Antibody Fv mutants against a DUF7683 domain-containing protein

The target was a DUF7683 domain-containing protein from Emticicia, possibly a single domain of it: MEEVQRIIAYYNKESEDLVGEYPINLSLDILNTIFVPSPEDDIHLYFVYEIKENQATVLKKYTNIEFDFSNYSYFLECYNVSS

The starting Fv, numbered sequentially along each chain, was: VH: QVQLQESGAELVRPGASVKLSCKASGYTSTSYHTNWVKQRPGQGLEWIGNIHLVTGITNYNQKFKDKATLTVDKSSNTAYIQLSSPTSEDSAVYYCTRKTLGGMYWGQGTTLTVSA VL: DIQLTQSPALMSASPGEKVTMTCSASSSVFRLYWYQQKPRSSPKPWIYLARNRASGVPARFSGSGSGTSYSLTISSMEAEDAATYYCQQNDLYLATFGGGTKLELK

Predicted starting complex, target first:
């Protein structure tokens, strides 16, 4: 597994501009209870995953994020920090 | 929609100070990164660096760290790139961009010509 | 720093041909974008996050790949698809462009 920094990025729904990013330190074990790999071989969740209300309900248990889906779209994103 | 207003085309002598601007409008208060990209005639795209419009924190491509200085005026949502000691190698189109879900959203570009 | 190598640098295709171009990274990347640029125009978002078409991009375009190997495919070449295509990645702080693939109409 690559050395990574995971974030929750959020974008303005209308303009799609990046609004902000929250660094997160959740384990892959926890993330796999929330997200289903797509494609199926993305077992380390390196791709981008949309966070909808059902994922947010679980993520609120581990983060202090105040989700506002009326204004923003939220995504789990991953950066490679190995080099 | 966020719009990027870039300064106009410039013709400068080698060594003359040059500073290009990129004004953003329509931003929310938290979406403030501006990237700068260089493209020489007939050549590819080179990322120069970015700056956070609120914090002023910069990140540079190592190739450009001694050539480009990125600054910001957060009261006007304007980012600047200053080029030190311009040479003909600096003649290019300079784009400012912002990050969106779809990737970089590009301004129209500013042509800089450094006379021989 | 991550380097992106696009191949081929130059290619041509007749109307109706399938076109595939590649973007190879020196180490794994997770956030890969494609831009289309026509002469005297700014680059335009084309494919985002490896496989999603930007708004207004025809369905004949698709993106694929992961890790160090990515591709952009046109299922059936059209005259308007002649352009230069750039891949781009970003990590938390830095971004990198590939050298571009110029696609010409044959």
């Amino acid at each position: 597994m690559e050395e990574v920094q995971r974030i929750i990025a959020y974008y303005n729904k209308e303009s799609e501009d990046l609004v902000g990013e929250y660094p997160i330190n959740l384990s892959l074990d926890i993330l796999n209870t929330i997200f289903v790999p797509s494609p199926e071989d993305d077992i380390h969740l390196y791709f981008v995953y949309e966070i909808k209300e059902n994922q947010a309900t679980v993520l609120k248990k581990y983060t202090n994020i105040e989700f506002d889906f009326s204004n923003y779209s939220y995504f789990l994103e991953c950066y490679n920090v190995s080099s | 929609q966020v719009q990027l207003q870039e300064s106009g085309a410039e013709l400068v002598r080698p060594g003359a100070s040059v500073k290009l601007s990129c004004k953003a409008s329509g931003y929310t208060s938290t979406s403030y990164h501006t990237n700068w990209v260089k493209q020489r005639p007939g050549q590819g795209l080179e990322w120069i660096g970015n700056i956070h419009l609120v914090t002023g924190i910069t990140n540079y491509n190592q190739k450009f760290k001694d050539k480009a200085t990125l600054t910001v005026d957060k009261s006007s949502n304007t980012a600047y790139i200053q080029l030190s000691s311009p040479t003909s190698e600096d003649s290019a189109v300079y784009y400012c961009t912002r990050k969106t879900l779809g990737g970089m959203y590009w301004g129209q570009g500013t042509t800089l010509t450094v006379s021989a | 720093d991550i380097q992106l190598t696009q191949s081929p640098a130059l290619m041509s295709a007749s109307p109706g041909e399938k076109v595939t171009m590649t973007c190879s990274a020196s180490s794994s990347v997770f956030r890969l974008y494609w831009y289309q640029q026509k002469p005297r125009s700014s680059p335009k978002p084309w494919i985002y996050l490896a496989r999603n078409r930007a708004s207004g991009v025809p369905a004949r375009f698709s993106g694929s790949g992961s890790g160090t190997s990515y591709s952009l495919t046109i299922s059936s070449m059209e005259a308007e698809d002649a352009a230069t295509y750039y891949c781009q990645q970003n990590d938390l702080y830095l971004a990198t462009f590939g050298g571009g693939t110029k696609l010409e109409l044959k």

All structures and binding outcomes here were computed, and none was checked by experiment.

The first mutant carried light-chain Y93R, at a CDR-L3 tyrosine with no stable target contact. The mutation was predicted to boost binding, and this mutant replaced the starting design as the reference. R93 made no stable contact either. Elsewhere, light-chain R31 gained a hydrogen bond to target Y79, while heavy-chain T30 left target V19 and heavy-chain K99 lost its salt bridge to target E21. These changes did not clearly explain the gain.

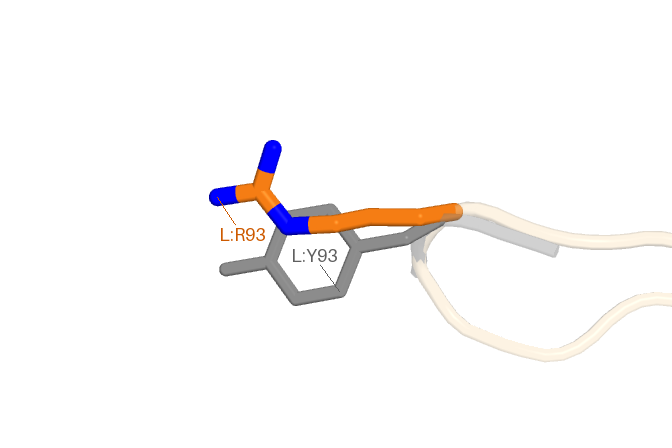
Light-chain Y93R, with no target residue near enough to draw; close-ups show the old side chain in gray, the new one in orange and target residues in blue. Each close-up shows one of several predicted models, with close polar atoms joined by dashes; the text counts only contacts that most of the models share.

Light-chain F30S replaced a CDR-L1 phenylalanine that lay against target E2, V4, Y46, C78, Y79 and N80. Computed binding went down, and the reference was kept. The Fv shifted, S30 touched only target F47, and the hydrogen bonds from light-chain S28 and R31 to target E2 and Y79 disappeared. The ring had probably anchored the loop on a largely hydrophobic patch that serine was too small and polar to cover.

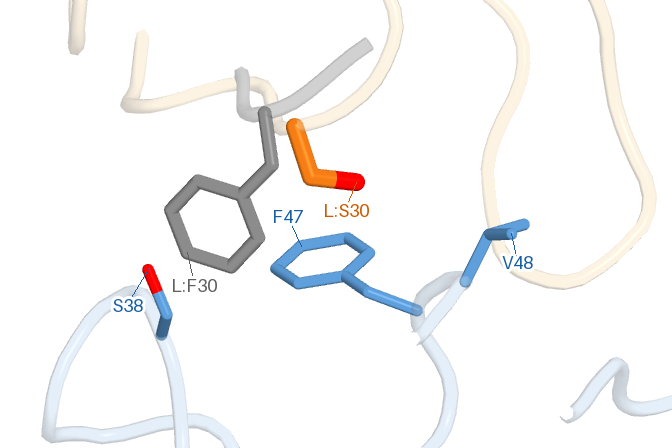
Light-chain F30S with target S38, F47 and V48, the old binder overlaid on the new pose.

Light-chain R31K changed the neighboring arginine, which rested on target V48, E77 and Y79, with a salt bridge to E77 and a hydrogen bond to Y79. This was predicted to be helpful and was carried forward. K31 gave up both polar links but still packed against V48 and Y79, and it hydrogen-bonded to the backbone of target C78. The compact amine may have fitted beside that strand better than the broad guanidinium group.

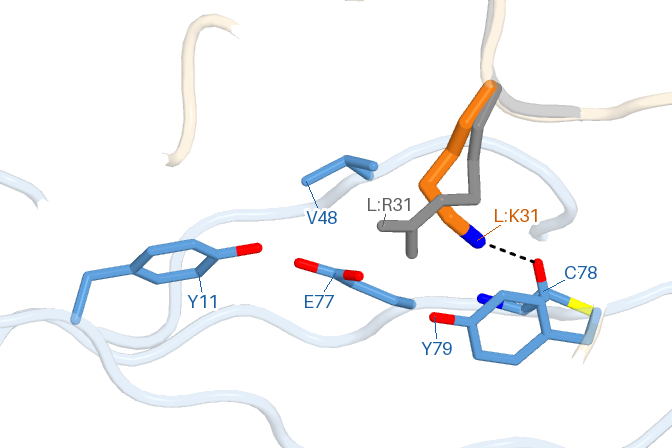
Light-chain R31K with target Y11, V48, E77, C78 and Y79.

In CDR-H3, heavy-chain L101S replaced a leucine that packed against target Y11 and F75 and shared a backbone hydrogen bond with target E16. The mutant was predicted to diminish binding and was dropped. Serine kept Y11 and the backbone bond but lost F75, which suggested that a longer side chain was needed to span the aromatic rings.

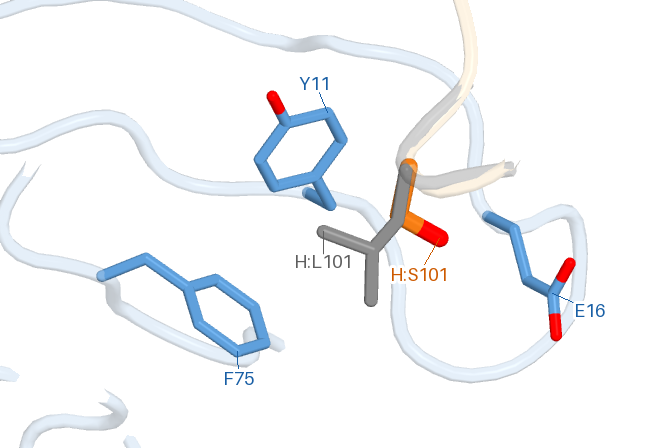
Heavy-chain L101S with target Y11, E16 and F75.

Light-chain S28Y altered a CDR-L1 serine that hydrogen-bonded to target E2 and, through its backbone, to target N80. The change was predicted to be harmful, so the serine stayed. Y28 kept the N80 bond and packed against target E2 and Y46, but no longer hydrogen-bonded to E2. The added surface apparently did not make up for losing a polar partner for the carboxylate.

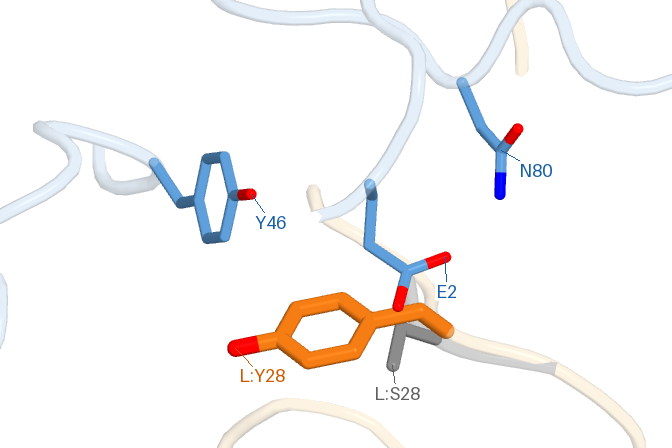
Light-chain S28Y with target E2, Y46 and N80.

The next mutant combined heavy-chain K99V and T100M with light-chain R51L and N90K. In CDR-H3, K99 had packed on target L18, with a backbone-to-backbone hydrogen bond, and T100 had rested on target E16 and D17. R51 had only grazed target S38, P39 and F47, and N90 target Y79. Computed binding fell, leaving the reference unchanged. V99 retained the L18 contacts and K90 leaned on Y79, but M100 and heavy-chain R98 both stopped packing against D17. A looser fit around that aspartate may have mattered, though no single mutation could be blamed.

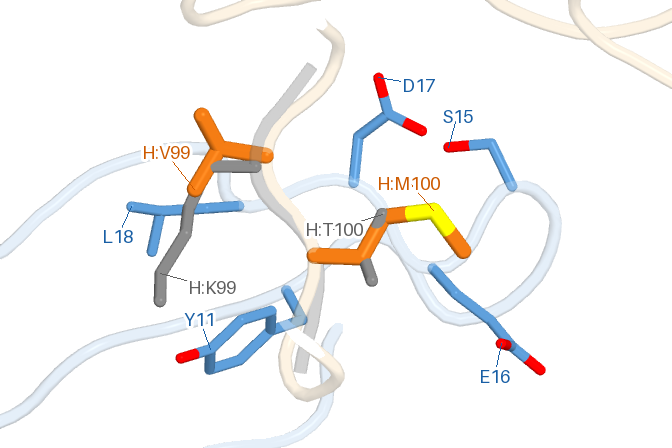
Heavy-chain T100M and K99V with target Y11, S15, E16, D17 and L18.

Heavy-chain S29N was tried with light-chain S27G, S28V and F30Y. S29 had brushed target N12, S27 had no lasting contact, and S28 and F30 had held the target surface around E2, Y46 and N80. The set was predicted to diminish binding and was discarded. In a shifted pose, N29 reached target V19, G27 and V28 made no stable contact, and Y30 touched only target Y46 and F47. Loss of the CDR-L1 anchor was a likely cause, although the mutations were not separated.

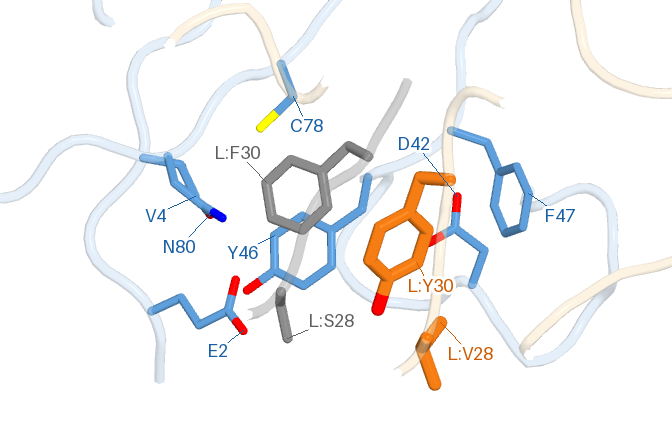
Light-chain F30Y and S28V with target E2, V4, D42, Y46, F47, C78 and N80.

Another mutant joined heavy-chain S29I and L101R to light-chain R51S and R53L. Of the old residues, only L101 had been firmly engaged, at target Y11, E16 and F75; S29 and R51 had made glancing contacts and R53 no stable one. The combination was predicted to be harmless but offered no gain, so it was not adopted. R101 preserved the leucine's contacts and added a salt bridge to E16, while the other new residues had no steady partners. Arginine's long aliphatic stem probably stood in for leucine where serine could not.

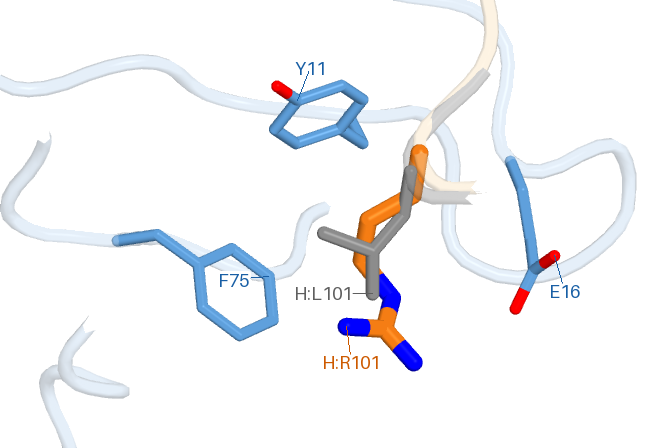
Heavy-chain L101R with target Y11, E16 and F75.

Heavy-chain T28R, Y32F and L101P were then combined with light-chain F30Y. In CDR-H1, T28 had skimmed target N12 and E14, and Y32 had lain along target L18, V19 and G20, backbone-bonded to L18. L101 and F30 had occupied their aromatic patches, around target F75 and Y46 respectively. Computed binding went down sharply, and the reference stood. No reliable pose emerged, so the new contacts were unknown. Proline lacks a backbone NH and might have disrupted pairing with target E16, and F30Y might have unsettled CDR-L1, but neither was tested alone.

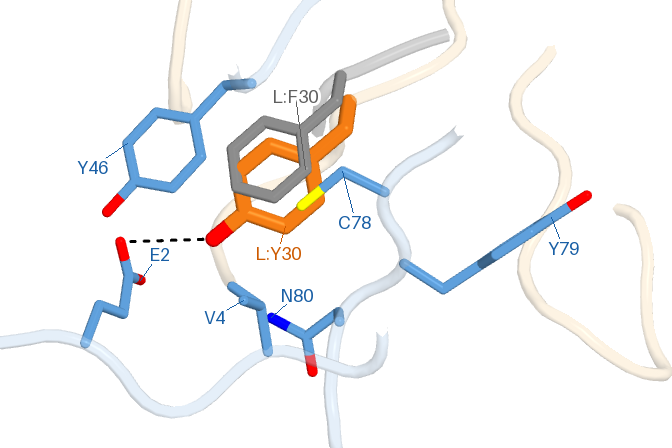
Light-chain F30Y with target E2, V4, Y46, C78, Y79 and N80.

Light-chain N90P replaced a CDR-L3 asparagine that only just reached target Y79. It was predicted to boost binding, giving a new reference. P90 was similarly distant, and light-chain L92 left Y79. However, heavy-chain H33 now packed on target L18, and heavy-chain H33 and H52 hydrogen-bonded to the backbone of target L18 and V19, respectively. The effect seemed indirect, perhaps a constrained CDR-L3 letting the heavy chain settle closer.

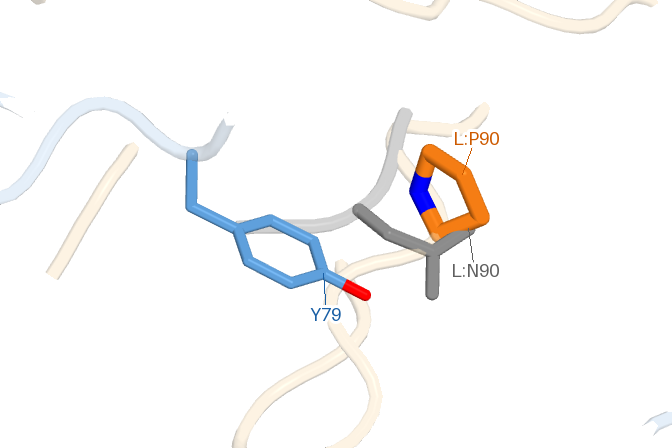
Light-chain N90P with target Y79.

The following mutant carried heavy-chain S31E, H52F and L53P with light-chain L92P. S31 had grazed target D17; in CDR-H2, H52 had bonded to the target V19 backbone and L53 had no stable contact; L92 had rested on target L18 and E21. Computed binding went up, and all four mutations entered the reference. E31 packed on V19 and hydrogen-bonded to target Y72, F52 covered target L18, G20 and E21, P53 met V19, and P92 met target Y79. Heavy-chain H33 also paired its backbone with that of L18. Fuller nonpolar coverage of target L18 to G20 plausibly helped, but the credit belonged to the set.

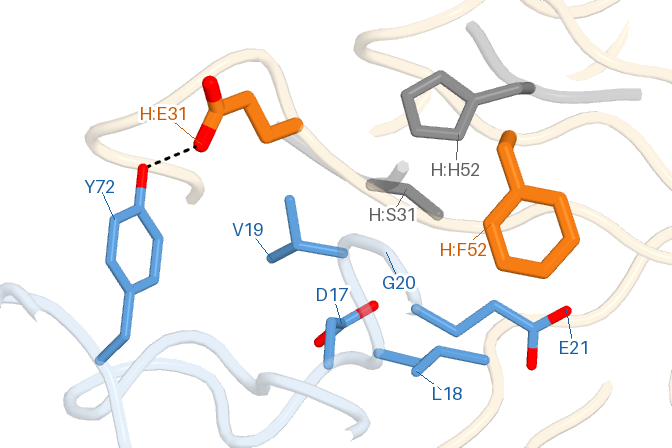
Heavy-chain H52F and S31E with target D17, L18, V19, G20, E21 and Y72.

Heavy-chain K99R changed the lysine that packed against target L18 and paired with its backbone. Computed binding stayed about level, and lysine was retained. R99 kept both contacts and added a hydrogen bond to target Y79. Since valine had also kept the L18 contacts, they seemed to depend little on the side chain.

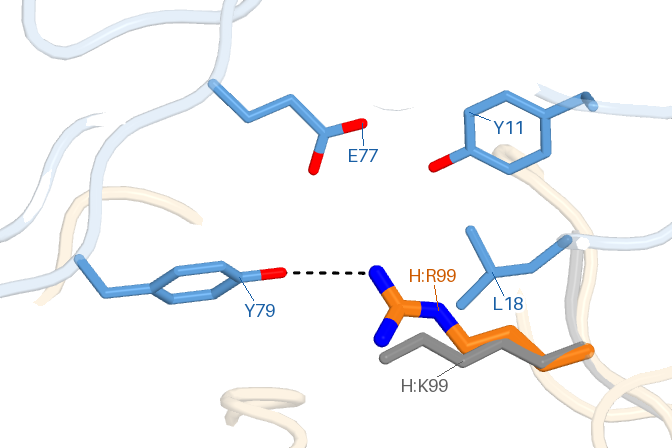
Heavy-chain K99R with target Y11, L18, E77 and Y79.

Light-chain S28K returned to the serine that hydrogen-bonded to target E2 and N80. The mutation was predicted to be harmless, with no advantage over the reference, which was kept. K28 preserved the backbone bond to N80 and formed a salt bridge with E2. Unlike tyrosine, it maintained a polar link to the glutamate, which probably explained why it was tolerated.

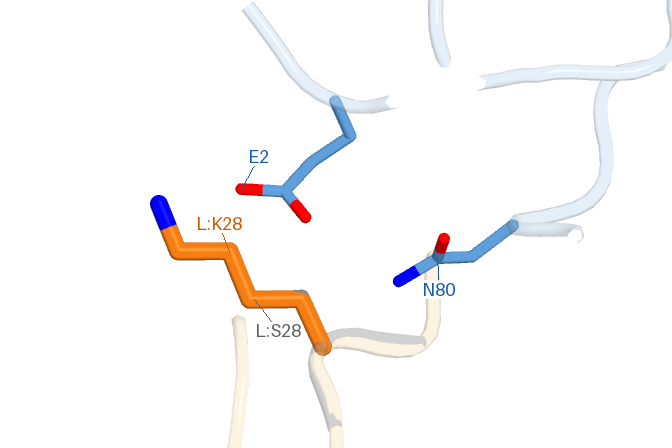
Light-chain S28K with target E2 and N80.

Heavy-chain F52W enlarged the ring lying over target L18, G20 and E21. Predicted binding hardly moved, so phenylalanine remained. W52 kept these contacts and also reached target V19, while heavy-chain R98 lost a hydrogen bond to the target S15 backbone. The smaller ring had presumably covered most of the useful surface already.

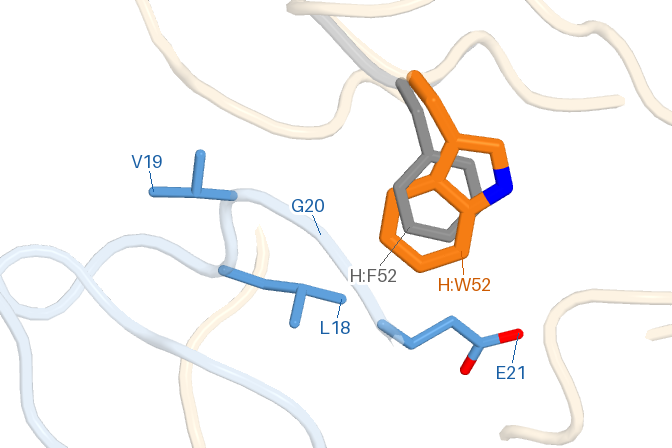
Heavy-chain F52W with target L18, V19, G20 and E21.

Heavy-chain Y27N replaced a CDR-H1 tyrosine that packed against and hydrogen-bonded to target D17. Computed binding was essentially unchanged, and the mutation was not taken up. N27 only brushed target E14 and S15, and heavy-chain T28, P53 and R98 lost links to target E14, V19 and the S15 backbone, respectively. The contacts did not explain why these losses cost so little.

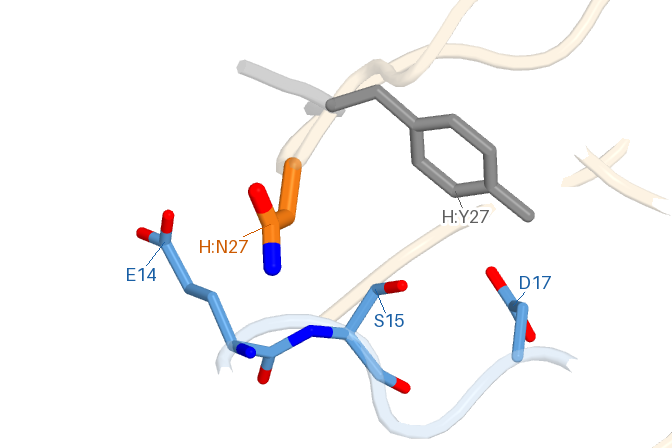
Heavy-chain Y27N with target E14, S15 and D17.

The best design carried heavy-chain S31E, H52F and L53P and light-chain R31K, N90P, L92P and Y93R. It had a confidently modelled interface and was predicted to bind far better than the starting Fv. Its sequence was: VH: QVQLQESGAELVRPGASVKLSCKASGYTSTEYHTNWVKQRPGQGLEWIGNIFPVTGITNYNQKFKDKATLTVDKSSNTAYIQLSSPTSEDSAVYYCTRKTLGGMYWGQGTTLTVSA VL: DIQLTQSPALMSASPGEKVTMTCSASSSVFKLYWYQQKPRSSPKPWIYLARNRASGVPARFSGSGSGTSYSLTISSMEAEDAATYYCQQPDPRLATFGGGTKLELK

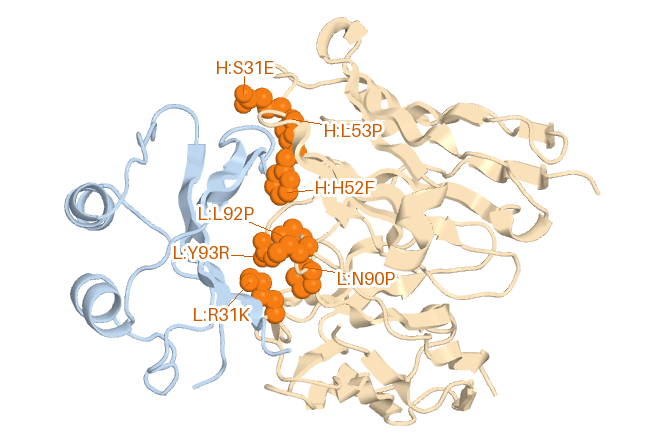
The final complex, with the target in pale blue, the binder in pale orange and side chains that differ from the start as orange spheres.

On the light chain, the predictions favored phenylalanine at position 30, against target V4, Y46 and C78 to N80, flanked by serine or lysine at 28 as a partner for target E2. Lysine was preferred to arginine at 31, where it bonded to the target C78 backbone and, in the final model, formed a salt bridge with target E77. Proline at 90 and arginine at 93 were also favored, the latter eventually pairing with target E21.

On the heavy chain, the predictions favored a side chain at 101 long enough to reach target Y11 and F75. The target stretch from D17 to E21 was held by a salt bridge from heavy-chain R98, backbone pairing at 33 and 99, and nonpolar cover from an aromatic ring at 52 and proline at 53, with heavy-chain E31 reaching target Y72. They argued against serine at light-chain 30 or heavy-chain 101, against tyrosine at light-chain 28 and, less certainly, against tyrosine at light-chain 30 or proline at heavy-chain 101. An extra hydrogen bond or a larger ring at an already engaged position brought no predicted gain.